# Interface edits in a minibinder against a Gordonia Asp23/Gls24 family protein

The target was an Asp23/Gls24 family protein from Gordonia.

Target sequence: MTGLGGPDPLGELAEGIARAALAVPGVAALSGGAFGAVATSLPGRRVVGVALRETSGEVAFVGELGYDLRAVAERVRASAEELAGRPIDVVVADLQAPGDRTVGEHTESDER

Starting binder sequence: QEFREIFKAAAMRLGSLSSNEVKVPFSERLLKLLAKAPDEESARKLWKAFKKTYKNWVDEDDEEAKEVLEMLEEMFEEILEIFEERENQ

Predicted structure:
Amino acid sequence: MTGLGGPDPLGELAEGIARAALAVPGVAALSGGAFGAVATSLPGRRVVGVALRETSGEVAFVGELGYDLRAVAERVRASAEELAGRPIDVVVADLQAPGDRTVGEHTESDER
Amino acid sequence: QEFREIFKAAAMRLGSLSSNEVKVPFSERLLKLLAKAPDEESARKLWKAFKKTYKNWVDEDDEEAKEVLEMLEEMFEEILEIFEERENQ
């Protein structure tokens, strides 16, 4: 039994790449990039930030400020290429404030 | 208003500096992050981290990237004036 919701090795690969990218220090989240174009659409779900083709792929992520984002992107590329067996382009599509992933997302209940 | 015009000017100049290898829309993202900062202390911490990331990103002999950083620093100083006005009210 190889898939949840049906046999979908592409979807499982895309999710594996997403998990590997998120494990790299300095990656705050995945991002669909410009116009949400970087994604793998699957029945009933969507892997944001990973697009796979037969001979290539792309990963887009949100980088945490304070990190060497060139180095972060290279680690993401290496991990993704190892899993996908094909060249992967990496895009740092957005930035996040350092050390506080909730700074820009404080709720309306923030102190006054 | 002023942020929108400053942002537009920065985005136009940055459009010719992007690397084909890895792309980061620095000015647009910086302005969005600064707009969410709750106070001057947070904005200054954000700016310091941004400068570090930016300097690691660009080649040390890239004069155009240095011009962009100077322009972004001027914009940051204008933003600090807005925080000072809000704190005084």
């Amino acid at each position: 039994m190889t898939g949840l919701g049906g046999p979908d090795p592409l979807g499982e690969l895309a999710e594996g790449i997403a998990r590997a990218a998120l494990a790299v220090p300095g990656v705050a989240a995945l991002s669909g990039g410009a116009f949400g174009a970087v994604a793998t659409s699957l029945p009933g779900r969507r892997v944001v930030g990973v697009a796979l083709r037969e001979t290539s792929g792309e990963v887009a992520f949100v980088g945490e400020l304070g990190y060497d984002l060139r180095a972060v992107a290279e680690r993401v590329r290496a991990s993704a290429e190892e899993l996908a067996g094909r060249p992967i382009d990496v895009v740092v599509a957005d930035l996040q404030a350092p050390g506080d992933r909730t700074v820009g997302e404080h709720t309306e209940s923030d102190e006054r | 208003q002023e942020f929108r015009e400053i942002f537009k000017a920065a985005a136009m100049r940055l459009g010719s500096l992007s690397s084909n290898e890895v792309k980061v829309p620095f000015s647009e993202r910086l302005l969005k992050l600064l707009a969410k900062a709750p106070d001057e202390e947070s904005a200054r911490k954000l700016w310091k981290a941004f400068k570090k990331t930016y300097k690691n990103w660009v080649d040390e002999d890239d004069e155009e990237a240095k011009e962009v950083l100077e322009m972004l620093e001027e914009m940051f100083e204008e933003i600090l004036e807005i925080f000072e006005e809000r704190e005084n009210q």

All structures were generated by modelling, and the effects on binding were predicted from them rather than measured.

## 1. F50→L and K52→F

Predicted affinity fell with F50→L and K52→F, both in binder helix 3. F50 had rested against target L65, while K52 only grazed target G66. The variant could not be placed reliably on the target. A smaller leucine may have covered L65 less well, but the edits were not tested separately.

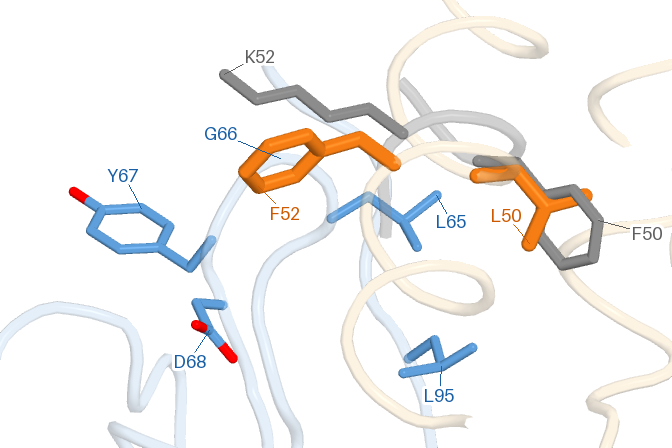
Binder edits F50→L and K52→F near target L65, G66 and L95, with old side chains in gray, new ones in orange and target residues in blue. Dashes in these pictures mark polar contacts in a single prediction; only those that persist from model to model count as bonds in the text.

## 2. K23→Q and F26→S

The calculation disfavored the helix 2 edits K23→Q and F26→S relative to the starting design. Binder K23 had brushed target V91 and V92, and F26 had brushed target L95. No dependable complex emerged. These light contacts did not clearly explain the result, although serine would have removed nonpolar surface beside L95.

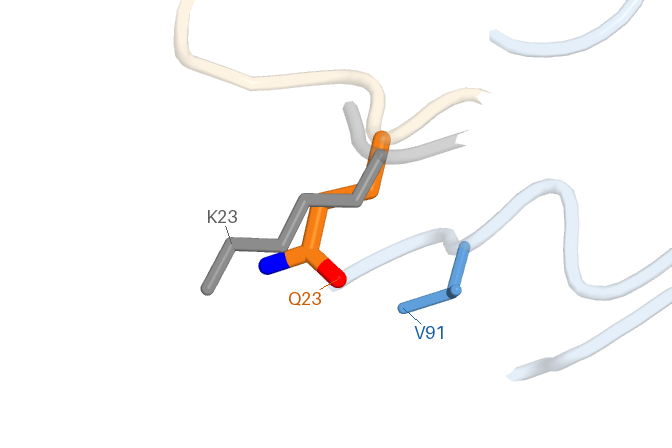
Binder edit K23→Q beside target V91.

## 3. P25→R, R29→L and K36→R

Combining P25→R, R29→L and K36→R in helix 2 lowered predicted affinity. Binder R29 had lain against target D94 and L95, forming a salt bridge with D94. P25 had skimmed target V92 and A93, and K36 had no consistent partner. The variant's binding mode was uncertain. Leucine cannot pair with a carboxylate, so loss of the salt bridge was one plausible cause.

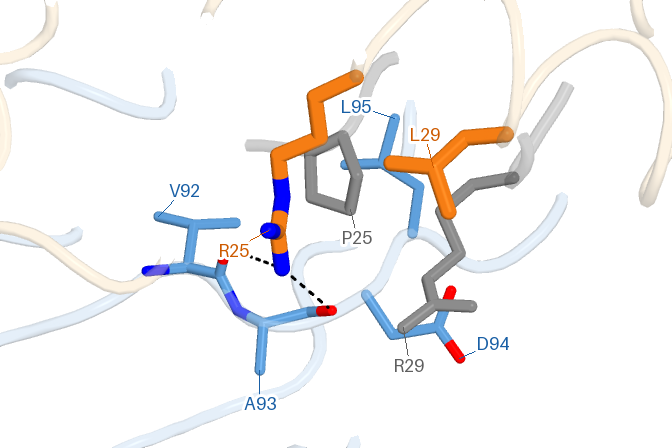
Binder edits P25→R and R29→L with target V92, A93, D94 and L95.

## 4. F26→M, A49→R and T53→H

The variant carrying F26→M, A49→R and T53→H was disfavored by the calculation. In helix 3, binder A49 had sat against target L65 and P98, while T53 contacted target L65 and L69 and hydrogen-bonded to the backbone of G66 and Y67. Binder F26 had lightly touched target L95. No convincing arrangement was found, possibly because arginine and histidine were too bulky to lie so near the target loop.

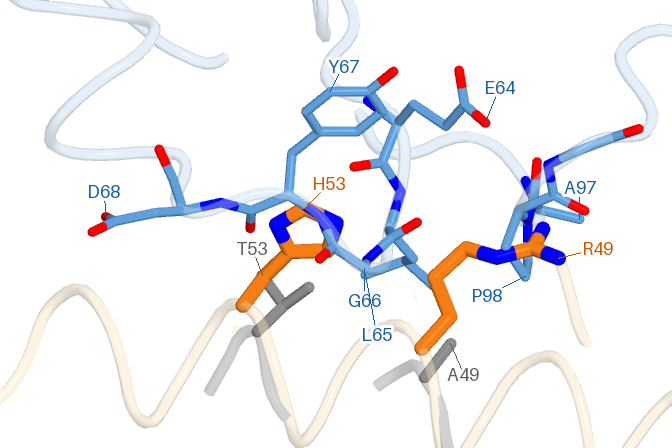
Binder edits A49→R and T53→H, overlaid on the earlier design's pose, with target L65, G66, Y67 and P98.

## 5. L46→I

Predicted affinity rose with L46→I in helix 3, and this variant became the best design so far. Isoleucine contacted target A97, as leucine had, while binder V24 lost its contacts with target V92 and L95. The contacts did not explain the gain. The β-branched isomer may have fitted better against A97 or within the binder.

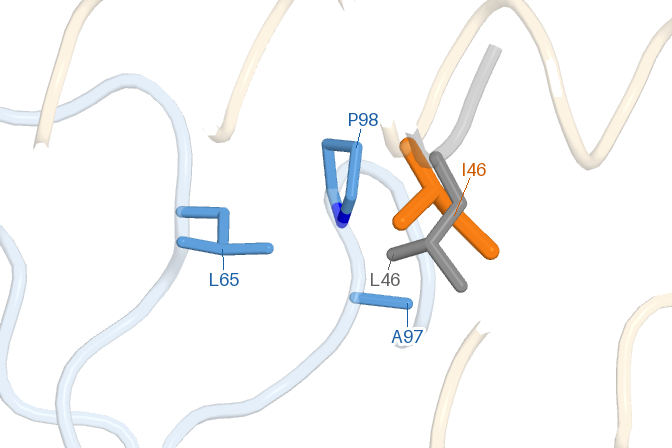
Binder edit L46→I with target L65, A97 and P98.

## 6. I46→V and A49→V

With I46→V and A49→V, predicted affinity fell sharply from that of the best design so far. Binder I46 had contacted target A97. A49 had met target L65 and P98, and its backbone had hydrogen-bonded to that of target G66. The variant had no well-defined placement. Such a close backbone approach may have left no room for valine at 49, though shortening residue 46 could also have contributed.

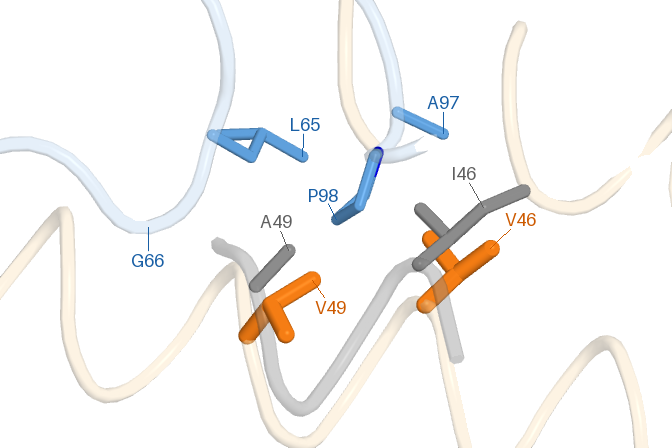
Binder edits I46→V and A49→V with target L65, G66, A97 and P98.

## 7. I46→F, A49→S and K52→T

The calculation strongly disfavored I46→F, A49→S and K52→T together. Along binder helix 3, I46 had met target A97, A49 had met L65, G66 and P98, and K52 had leaned on G66. No reliable interface was obtained. A bulky ring at 46, a hydroxyl among nonpolar neighbors at 49 or a shorter side chain at 52 could each have disturbed this face.

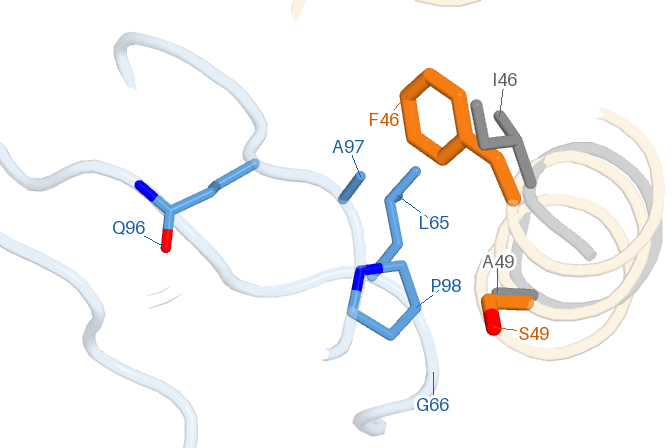
Binder edits I46→F and A49→S near target L65, G66, A97 and P98.

## 8. R29→V and D59→Q

A large fall in predicted affinity followed R29→V and D59→Q. Binder R29 had formed a salt bridge with target D94 and touched L95, while D59, in a binder loop, had paired with target R70. The modelling did not settle on a complex. Neither neutral replacement could form a salt bridge, and valine also lacks arginine's reach, which may account for the fall.

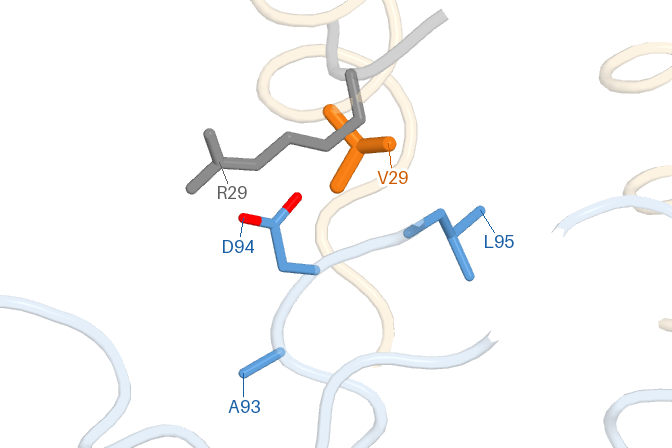
Binder edit R29→V with target A93, D94 and L95.

## 9. F26→M and W57→Y

Predicted affinity dropped steeply with F26→M and W57→Y. In the best design so far, binder F26 lay against target V92 and L95. W57, in helix 3, spanned target L69, R70 and V92 and made a backbone hydrogen bond to R70. The variant's position was unresolved. Both replacements may have covered the nonpolar patch around V92 less completely.

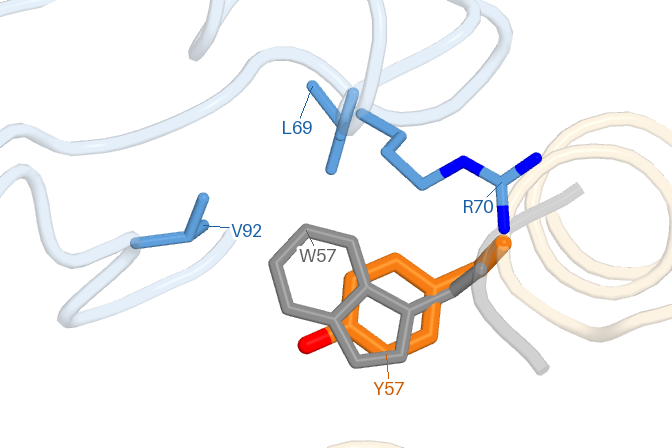
Binder edit W57→Y with target L69, R70 and V92.

## 10. A49→R

On its own, A49→R was strongly disfavored by the calculation. The binder's alanine had fitted against target L65 and P98, alongside the backbone hydrogen bond to G66, whereas arginine gave no credible complex. This single edit suggested that space at position 49 was tight, in keeping with the earlier variants that enlarged it.

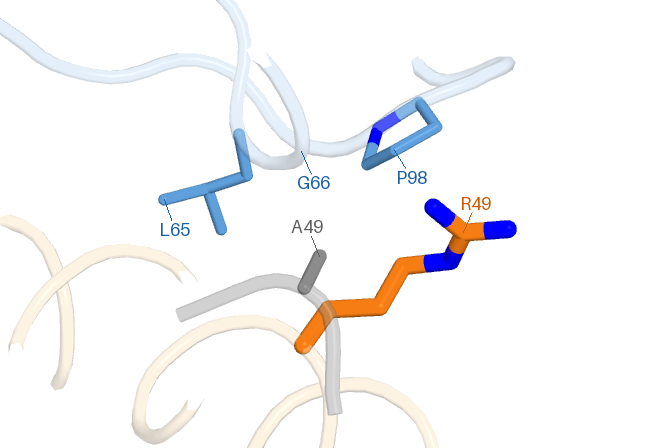
Binder edit A49→R with target L65, G66 and P98.

## 11. F26→L

The edit F26→L lowered predicted affinity. Phenylalanine had reached both target V92 and L95, but leucine retained only L95. Binder L33 gained a contact with target L65, which apparently did not compensate. Hydrophobicity alone thus seemed insufficient at 26, where the broad ring may have helped to span the target strand.

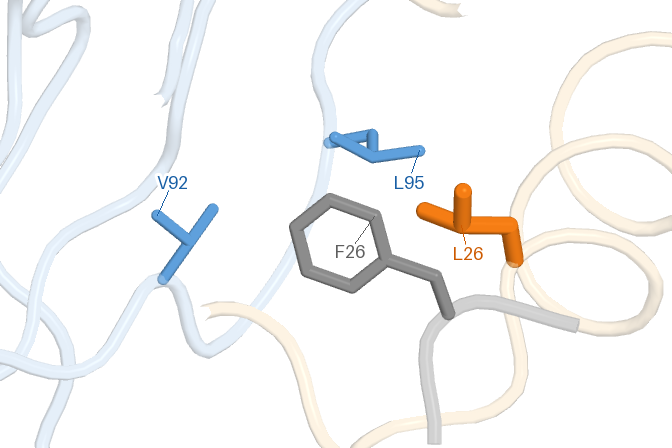
Binder edit F26→L beside target V92 and L95.

## 12. T53→Y

Predicted affinity fell greatly with T53→Y. The binder's threonine had combined nonpolar contact at target L65 and L69 with hydrogen bonds to the G66 and Y67 backbone. The variant could not be positioned with confidence. Tyrosine also carries a hydroxyl, but at the far end of a large ring, probably too far out to serve the same backbone groups.

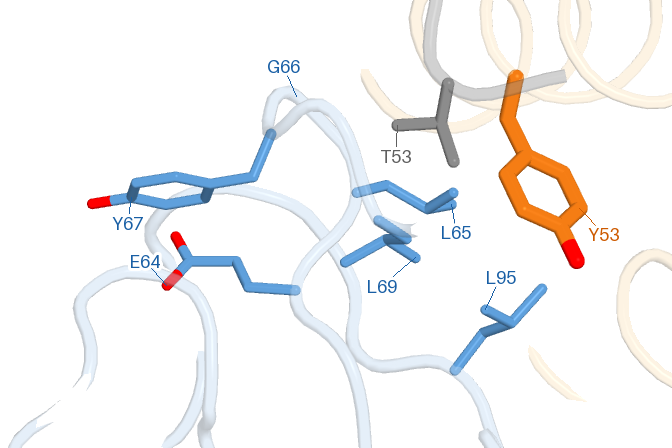
Binder edit T53→Y with target L65, G66, Y67 and L69.

## 13. T53→H and D59→I

The pair T53→H and D59→I was heavily disfavored by the calculation. Binder T53 had hydrogen-bonded to the target loop at G66 and Y67, and D59 had formed a salt bridge with target R70. No trustworthy binding mode remained. Histidine may have crowded the loop, as proposed for tyrosine, but its effect could not be separated from the loss of charge at 59.

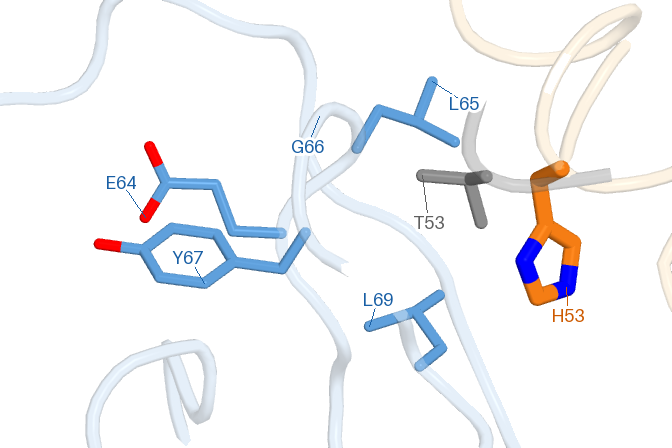
Binder edit T53→H near target L65, G66, Y67 and L69.

## 14. R29→Y, A49→F and W57→I

Together, R29→Y, A49→F and W57→I sharply reduced predicted affinity. Binder R29 had paired with target D94, A49 had nestled against L65 and P98, and W57 had covered L69, R70 and V92. The new interface was undetermined. Lost charge at 29, added bulk at 49 and reduced surface at 57 were all possible causes.

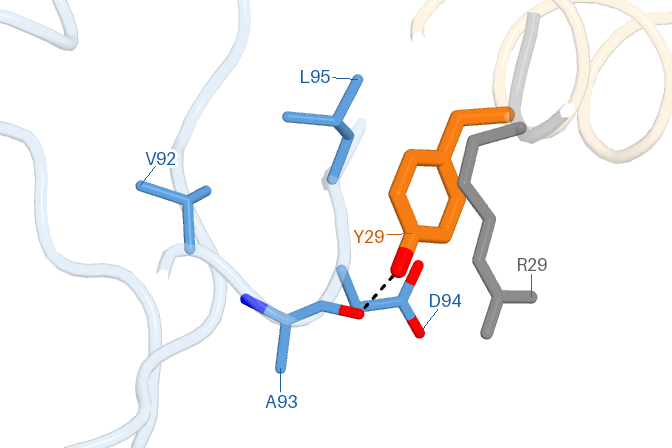
Binder edit R29→Y with target V92, A93, D94 and L95.

## 15. N56→D

Predicted affinity was essentially unchanged by N56→D in helix 3, and the edit was not carried forward. Aspartate kept the contact with target D68 but brought like charges close together, and binder L33 lost contact with target L95. The contacts did not explain this tolerance, though solvent may have screened the repulsion.

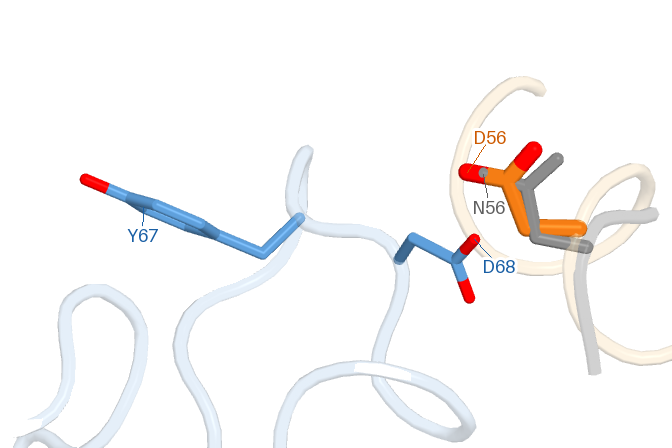
Binder edit N56→D beside target Y67 and D68.

## 16. L33→H

The calculation strongly disfavored L33→H in helix 2. The binder's leucine had lain against target L95 and A97, and no reliable placement was found with histidine. A polar, flat imidazole was probably a poor match for these aliphatic side chains.

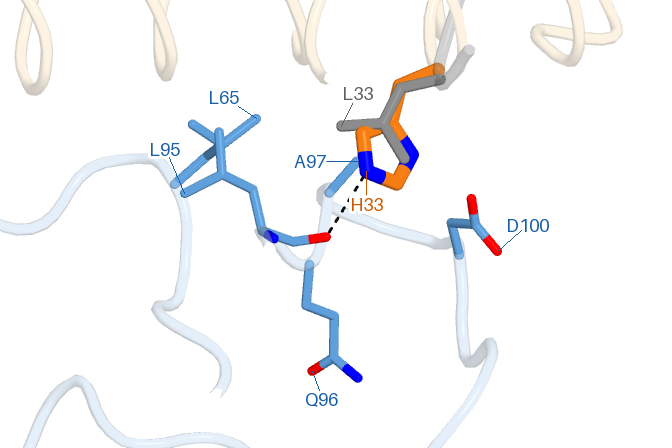
Binder edit L33→H with target L65, L95, Q96 and A97.

## 17. T53→Y and N56→R

With T53→Y and N56→R, predicted affinity fell far below that of the best design so far. Binder T53 had engaged target L65, G66, Y67 and L69, and N56 had touched target D68. The complex was poorly defined. Arginine could in principle pair with D68, but T53→Y had caused a large fall by itself and may have masked any effect at 56.

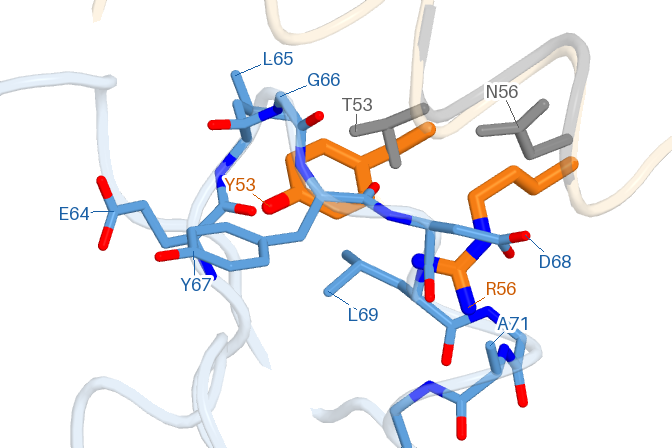
Binder edits T53→Y and N56→R, overlaid on the earlier design's pose, with target L65, G66, Y67, D68 and L69.

## 18. P25→F and N56→A

Predicted affinity rose sharply with P25→F and N56→A, and both joined I46 in the best design so far. Binder P25 had made no persistent contact, whereas F25 lay across target A93, D94 and L95. A56 preserved the contact with target D68. The binder shifted on the target: R29 lost its close packing with target D94 while keeping the salt bridge, and D59 lost its salt bridge to target R70.

The ring's added coverage of the target was a plausible source of the gain. Replacing proline and asparagine may also have stabilized helices 2 and 3, and neither edit was tested alone.

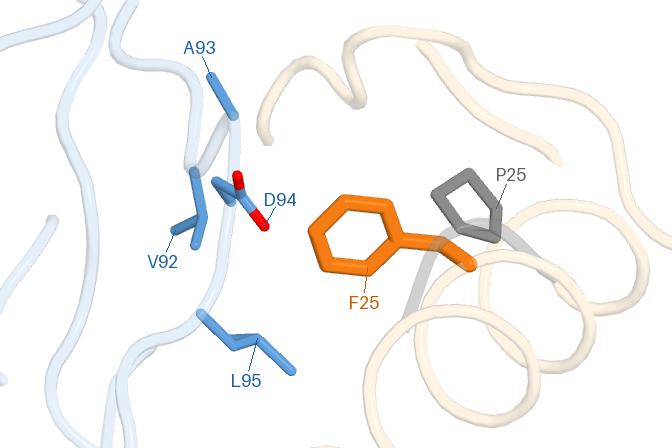
Binder edit P25→F with target V92, A93, D94 and L95.

## 19. R29→K, L33→I and E77→L

The calculation favored R29→K, L33→I and E77→L, and all were retained. The binder shifted again. Its K29 kept the salt bridge to target D94 and the contact with L95, and restored close packing against D94. I33 kept target L95, Q96 and A97 but gave up the L65 contact that leucine had made. Binder residue 77, in helix 4, had no lasting target contact before or after. A closer fit along the target strand may have helped, but no single edit could be credited.

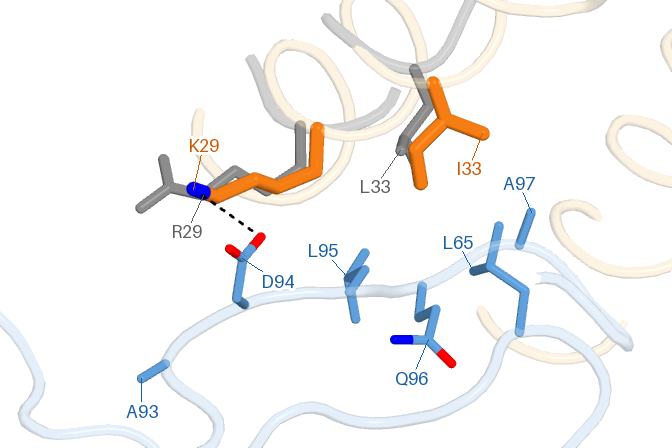
Binder edits R29→K and L33→I with target L65, D94, L95, Q96 and A97.

## Final design and interface preferences

Variant 19 was the best overall, with predicted affinity far above that of the starting design. It carried P25→F, R29→K, L33→I, L46→I, N56→A and E77→L.

Final binder sequence: QEFREIFKAAAMRLGSLSSNEVKVFFSEKLLKILAKAPDEESARKIWKAFKKTYKAWVDEDDEEAKEVLEMLEEMFLEILEIFEERENQ

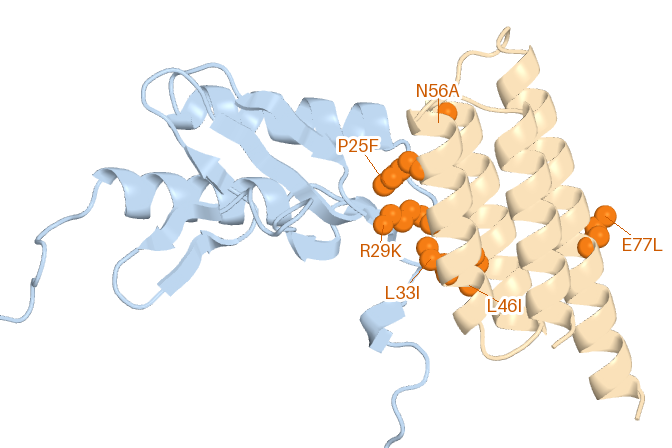
The final complex, with the target in pale blue, the binder in pale orange and side chains that differ from the start as orange spheres.

Along target V92 to A97, the predictions favored a largely nonpolar face on binder helix 2. This comprised phenylalanines at 25 and 26, an aliphatic residue at 33 beside target L95 and A97, and a long, positively charged residue at 29 to pair with target D94. Variants that removed the ring at 26, the charge at 29 or the aliphatic character at 33 were disfavored, although position 29 was only ever changed alongside others.

On helix 3, the predictions favored compact residues facing the target loop: alanine at 49 against target L65 and P98, and threonine at 53 to hydrogen-bond with the G66 and Y67 backbone. Bulky replacements at either position were the clearest edits to avoid. Larger hydrophobic residues flanked them, with binder I46 on target A97, F50 on L65, and W57 across L69, R70 and V92, though support for F50 and W57 came only from combined edits. Binder position 56 appeared more tolerant, and the salt bridge from binder D59 to target R70 was not needed for the highest predicted affinity.